The binder covers a largely helical surface of a rubrerythrin diiron-binding domain-containing protein from Planctomycetota, along with the loops beside it. It is an 89-residue minibinder that meets this surface mainly through its β-strands and loops. All structures and outcomes here are computed predictions of binding, with nothing measured.

Target sequence: MVNEKSDVLKKILETAIVQENKSKKFYLKMRDQIQNEDARKRLKLMADSEQEHEEIVTSWYEEAYGKTFDPESTTSHENRLDVQKLDDNAALIDVVRLIAKAENKAYQFYKNAAFTAKTPEEKKLFETLASAEQMHADQSLTELDMLAGEEFFFSDEEIPWEI

Starting binder: MAIRAKINEDVLIIDIEYSSDDLESDGVFHVFANEEAFREGNEYLATIHAEGDEVEVAGASPALKKYLKSEKDLKKLLKLAKKALKEEQ

Computed backbone of the complex, before any changes:
């Protein structure tokens, strides 16, 4: 059905480097705009994680191909396509919801890369990155449940068996 | 930029990450099974790299075959993406 060309790893790594770099910049840009201090801290933590991931995939690319790849070289058109932004008065729950979705998308990207990987070493790299992104998405979903649960608990008439 | 592409009986969502102005040299797309999948980051089917009229799958879910059943489907997806980018400009 789908034909694979040689050097699929190179294309996956280039895409990963671009995605990690853009996610880092996106989180930092939102952090600079958002006033909520807890949201700002959360965004900084995510940006730091993306930086670590960018360094990992960049190191793999350089070792495999003997050269550097500049994620900025591919973005002349894409700056006009960045549509995921929050209001500067966004609440923590709004930020966490955005992070959960972004991290789940990143998880799926690395999961697909691992499925397509041709060597055990490549598969392990992408599985490791997928697991990291999954952990962040799951943590964010837990945070959302806690935040939404507090609203549900306060806004609902007391459960008969408790009060 | 996200576009809708009808392939067979499904309407897939193509999230265009970056491209040249008309995909003449380079472009990267992320393909999702439907609107909800795209919004929630679920059912992410594939990452596709285009170089001119050539299309290469850079990473794929096992579920991709349920949606893109032939090279013809993949080429149609690319054609729709190019059309959408041209109309955006």
């Amino acid at each position: 059905m789908v034909n694979e060309k040689s050097d699929v790893l190179k294309k996956i790594l280039e895409t990963a480097i671009v995605q990690e770099n853009k996610s880092k910049k996106f989180y930092l840009k939102m952090r600079d705009q958002i006033q909520n201090e807890d949201a700002r801290k959360r965004l900084k933590l995510m940006a730091d994680s993306e930086q670590e991931h960018e360094e990992i995939v960049t190191s793999w690319y350089e070792e495999a191909y003997g050269k550097t790849f500049d994620p900025e070289s591919t973005t002349s058109h894409e700056n006009r396509l960045d549509v995921q932004k929050l209001d500067d008065n966004a609440a923590l729950i709004d930020v966490v919801r955005l992070i959960a979705k972004a991290e789940n998308k990143a998880y799926q990207f690395y999961k697909n890369a691992a499925f397509t990987a041709k060597t055990p070493e490549e598969k392990k790299l992408f599985e490791t990155l997928a697991s990291a992104e999954q952990m962040h998405a799951d943590q964010s979903l837990t945070e959302l449940d806690m935040l939404a649960g507090e609203e549900f608990f306060f806004s609902d008439e007391e459960i008969p068996w408790e009060i | 930029m996200a576009i809708r592409a009808k392939i067979n009986e499904d309407v897939l969502i193509i999230d265009i990450e970056y491209s040249s102005d008309d995909l003449e040299s380079d472009g990267v797309f992320h393909v999702f099974a439907n609107e909800e999948a795209f919004r929630e980051g679920n059912e992410y089917l594939a990452t596709i790299h285009a170089e001119g009229d050539e299309v290469e799958v850079a990473g794929a879910s096992p579920a991709l075959k349920k949606y893109l059943k032939s090279e013809k489907d993949l080429k149609k997806l690319l054609k729709l993406a190019k059309k959408a980018l041209k109309e955006e400009q």

At the outset, binder Tyr44 lies against target Lys105, Gln108 and Phe109. Binder Phe32 and Asp15 also meet that lysine, by packing and by a salt bridge respectively, while binder His30 and His49 hydrogen-bond to target Gln19 and Lys11.

## Positions 15, 19 and 74

D15W+S19T+L74W scores far below the starting design, which remains the working design. The variant cannot be placed on the target with confidence. Tryptophan at binder position 15 removes the charge that paired with target Lys105, a plausible cause, though the other substitutions may contribute.

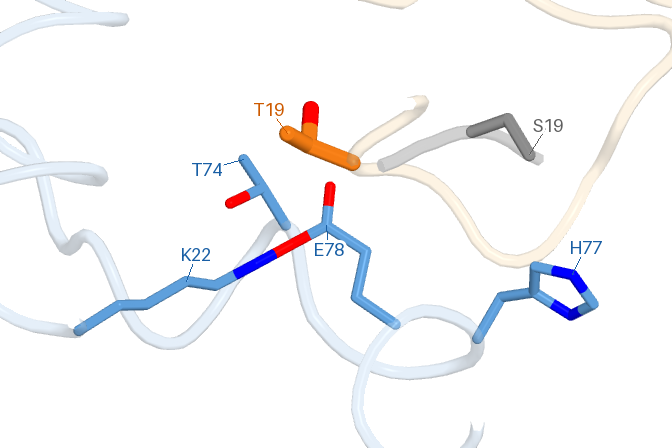
S19T near target Lys22, Thr74, His77 and Glu78, overlaid on the earlier pose, with the old side chain gray, the new one orange and target residues blue. Dashes in these pictures mark polar contacts in a single prediction; the discussion ignores those that don't recur across predictions.

## Position 45

L45R alone scores far below the working design and leaves the binding mode uncertain. Binder Leu45 only grazes target Asn112, so lost contact explains little. Perhaps this strand position cannot accommodate a long, charged side chain.

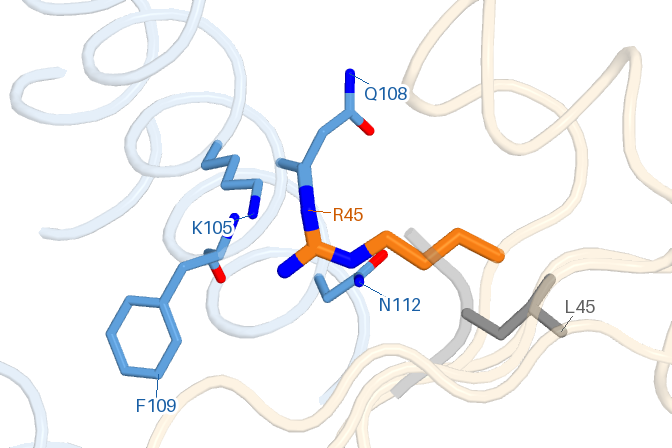
L45R beside target Lys105, Gln108, Phe109 and Asn112.

## Positions 17, 47 and 62

With E17K+T47L+P62I, the binder scores far below the working design and has no reliable pose. Binder Thr47 and Pro62 had rested on target Phe109 and Phe115, where larger replacements may fit poorly. The new lysine could also repel target Lys22.

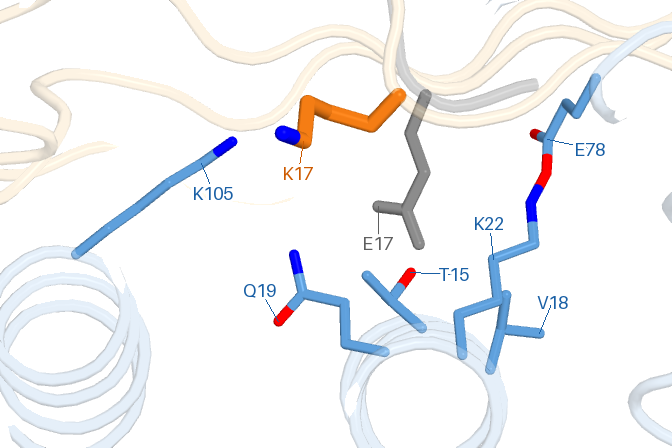
E17K overlaid on the earlier pose, near target Val18, Gln19, Lys22 and Glu78.

## Positions 59, 60 and 68

G59A+A60L+L68F scores far below the working design, with no convincing placement. Binder Gly59 and Ala60 had skimmed target Asn112 and Thr116, and binder Leu68 made no consistent contact. Every substitution adds bulk, so crowding at the interface or within the fold is possible.

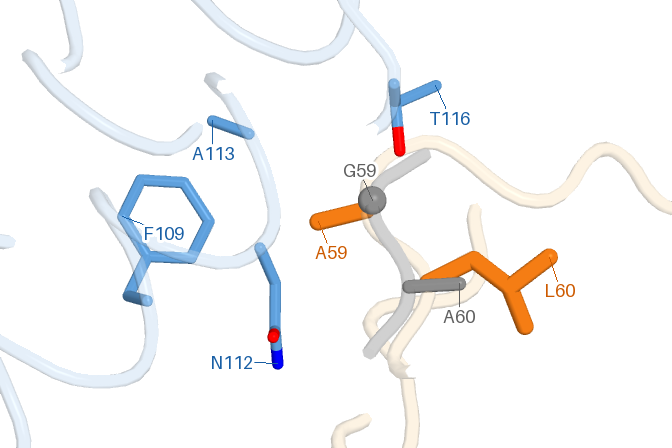
G59A+A60L facing target Phe109, Asn112, Ala113 and Thr116.

## Positions 17, 30 and 44

E17D+H30F+Y44M scores far above the working design and takes its place. Where binder Glu17 hardly touched the target, the shorter Asp17 hydrogen-bonds to target Gln19 and engages Lys22 through a salt bridge and a backbone hydrogen bond. Binder Phe30 trades histidine's hydrogen bond for packing on target Thr15, Gln19, Lys105 and Phe109.

Binder Met44 keeps the tyrosine's packing partners and its backbone bond to target Asn112, while binder Gly41 and Asn42 lose their bonds to target Asn104. This variant alone cannot apportion the credit.

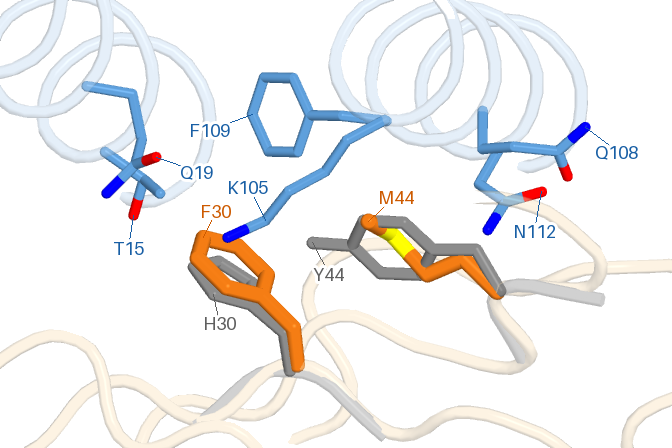
Y44M+H30F against target Thr15, Gln19, Lys105, Gln108, Phe109 and Asn112.

## Positions 35, 39 and 49

The variant E35A+R39G+H49R scores far below the new working design, and its pose is unresolved. Arginine in place of binder His49 would put a positive charge against target Lys11, and glycine may loosen the binder's first helix. Either could be responsible.

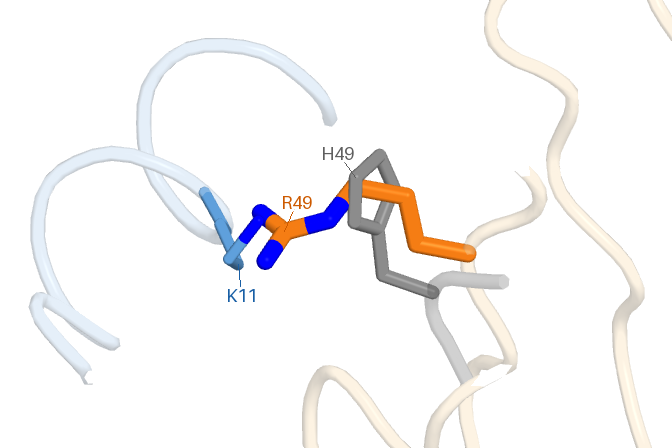
H49R overlaid on the earlier pose, beside target Lys11.

## Position 61

S61P scores far below the working design. Binder Pro61 packs against target Asn112 and Phe115, which the serine only brushed, but the binder as a whole shifts. Proline's constrained backbone may reshape the loop, buying local contact at the expense of the wider fit.

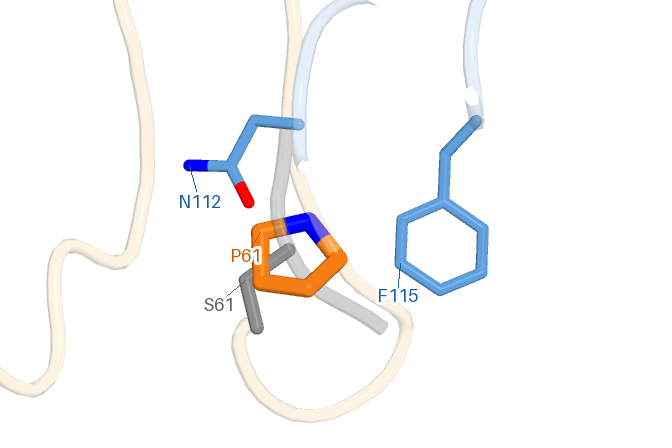
S61P next to target Asn112 and Phe115.

## Positions 32, 43 and 57

Together, F32S+E43P+V57I score far below the working design and give no dependable complex. Serine removes the ring that binder Phe32 laid against target Lys105. Binder Glu43 and Val57 made only marginal contact, although a proline just before Met44 might distort that loop.

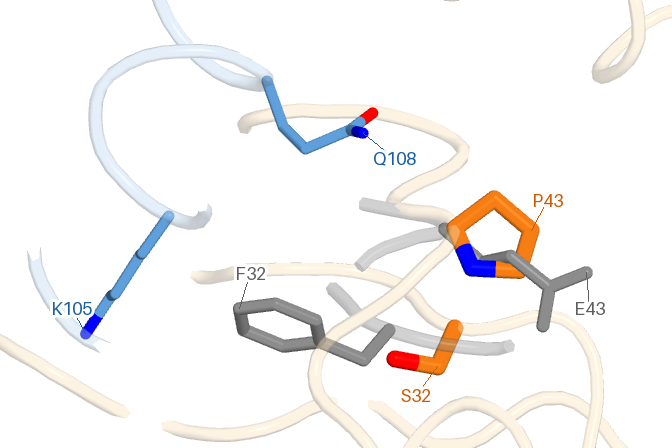
F32S+E43P near target Lys105 and Gln108.

## Positions 40, 46 and 85

E40K+A46S+L85M also scores far below the working design, without a trustworthy pose. Binder Glu40 had a backbone hydrogen bond to target Asn104, whereas binder Ala46 and Leu85 scarcely reached the target. Reversing the charge near target Lys101, its salt-bridge partner at the start, is a reasonable suspect.

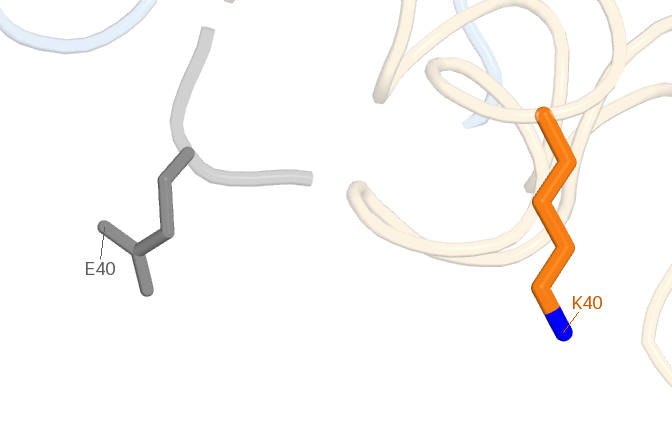
E40K overlaid on the earlier pose, with no target residue close enough to draw.

## Position 30

F30H scores above the working design and is carried forward. The restored binder His30 packs only on target Lys105, and binder Asp17 loses its bond to target Gln19. Elsewhere, binder Met1 and Leu85 gain contact with target His77, and binder Phe38 settles on target Lys101.

The smaller, more polar ring may let the binder seat better overall. The reversion also shows that the earlier gain needs only E17D, Y44M or both.

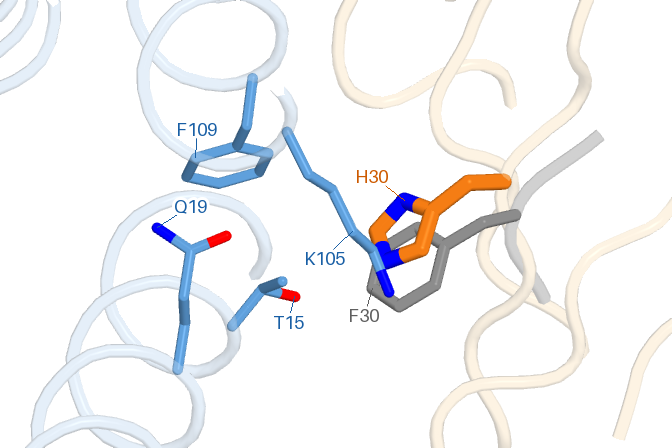
F30H among target Thr15, Gln19, Lys105 and Phe109.

## Position 87

E87G scores about level with the working design and is not kept. It removes a binder carboxylate close to target Glu162. Binder Asp21 gains a hydrogen bond to target Thr75, and binder Glu51 pairs with target Lys11 but also approaches Glu14. Binder Phe38 and Leu85 lose their packing on target Lys101 and His77, so the effects may cancel.

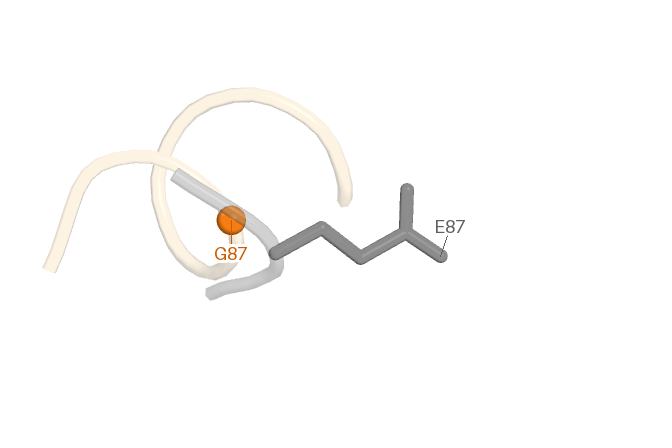
E87G with the old binder overlaid on the new pose and no target residue near enough to show.

## Positions 16, 44 and 49

I16W+M44D+H49R scores far below the working design, and no clear binding mode emerges. Each substitution alters a contact: binder Ile16 on target His77, binder Met44 on the patch around target Phe109, and binder His49 on target Lys11 and Thr15. Aspartate seems ill suited to methionine's nonpolar packing role. H49R again accompanies a large drop, but is not isolated.

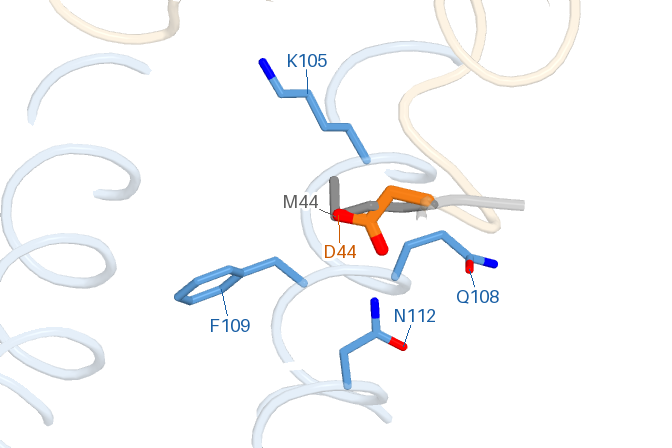
M44D overlaid on the earlier pose, facing target Lys105, Gln108, Phe109 and Asn112.

## Positions 2, 19 and 28

A2G+S19D+V28N scores below the working design, with a shifted pose. Binder Asn28 and His49 gain hydrogen bonds to target Thr15 and Lys11. However, binder Asp19 lacks the serine's bonds to target Thr75 and His77, and binder Met1 and Phe38 release target His77 and Lys101. Binder position 2 had little contact to lose. The looser hold on the target's His77 loop may outweigh the gains.

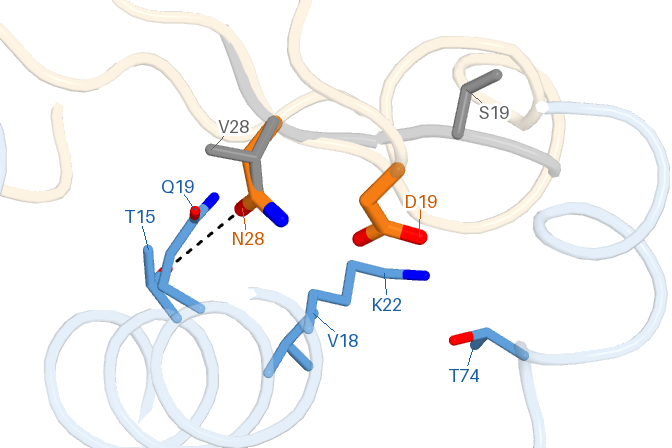
S19D+V28N near target Thr15, Val18, Gln19, Lys22 and Thr74, with the old binder overlaid on the new pose.

## Position 44

On its own, M44V scores far below the working design and cannot be docked reliably. Methionine and tyrosine both reach across target Lys105, Gln108 and Phe109. Valine is hydrophobic but short and β-branched, which suggests that reach matters here and fits the result with aspartate.

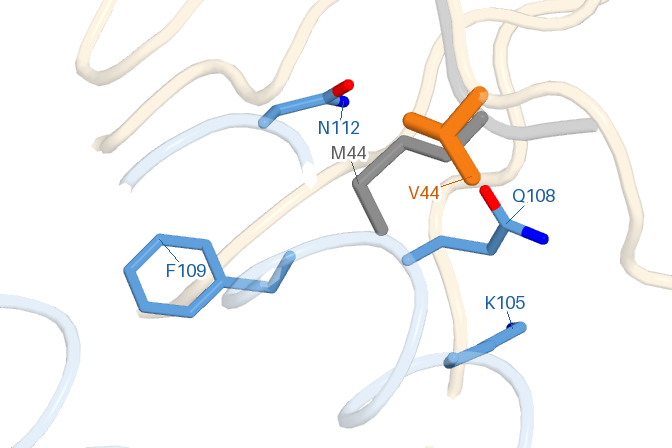
M44V opposite target Lys105, Gln108, Phe109 and Asn112.

## Position 41

G41A scores below the working design. Binder Ala41 packs on target Lys101, Asn104 and Lys105, but glycine's backbone bond to Lys105 disappears. Binder Asp17 and His30 gain bonds to target Gln19, while binder Met1, Phe32 and Phe38 lose contacts. Even a methyl group may be enough to disturb how this loop sits.

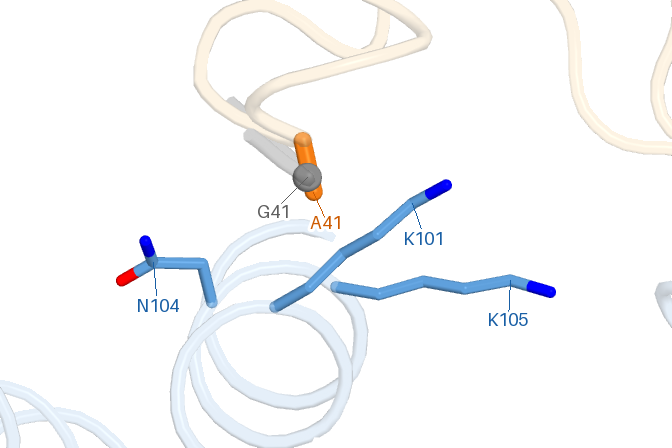
G41A against target Lys101, Asn104 and Lys105.

## The resulting design

The best design overall carries E17D+Y44M and scores far above the start, with a confidently predicted interface.

Final binder: MAIRAKINEDVLIIDIDYSSDDLESDGVFHVFANEEAFREGNEMLATIHAEGDEVEVAGASPALKKYLKSEKDLKKLLKLAKKALKEEQ

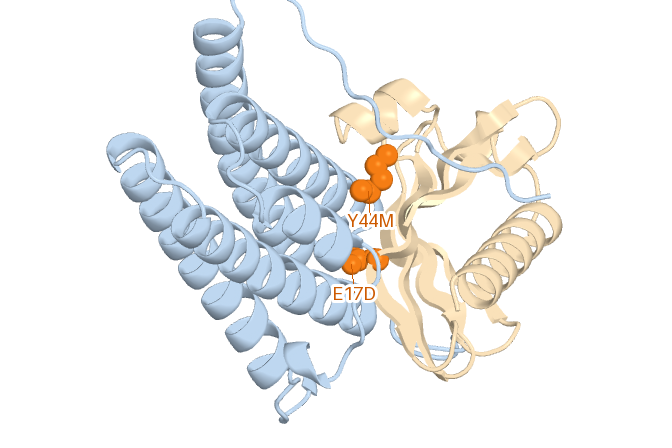
The final complex, with the target pale blue, the binder pale orange and the E17D+Y44M side chains as orange spheres.

## What this target wants

On the target helix bearing Lys105, Gln108 and Phe109, the predictions favor a long, uncharged side chain at binder position 44, such as methionine. Around target Lys105, the best design places the rings of His30 and Phe32, the acid of Asp15 and the backbone of Gly41. Histidine is preferred to phenylalanine at 30, and glycine to alanine at 41. Binder Thr47 and Pro62 supply compact packing on target Phe109 and Phe115, though they were changed only in combination.

Elsewhere, the favored design offers a short acid at 17 to target Lys22, histidine at 49 to target Lys11 and Thr15, and serine at 19 to the target's His77 loop. Binder Arg4, Val11, Ile13 and Leu80 pack against the target's C-terminal tail, but no variant tests them.

The predictions argue most directly against valine at 44, arginine at 45 and proline at 61. More tentatively, they disfavor positive charge facing the target's lysines and extra bulk at 59 and 60. Added local packing is a poor guide to predicted binding here, since at positions 30, 41 and 61 the residue that packs more scores below the one that packs less.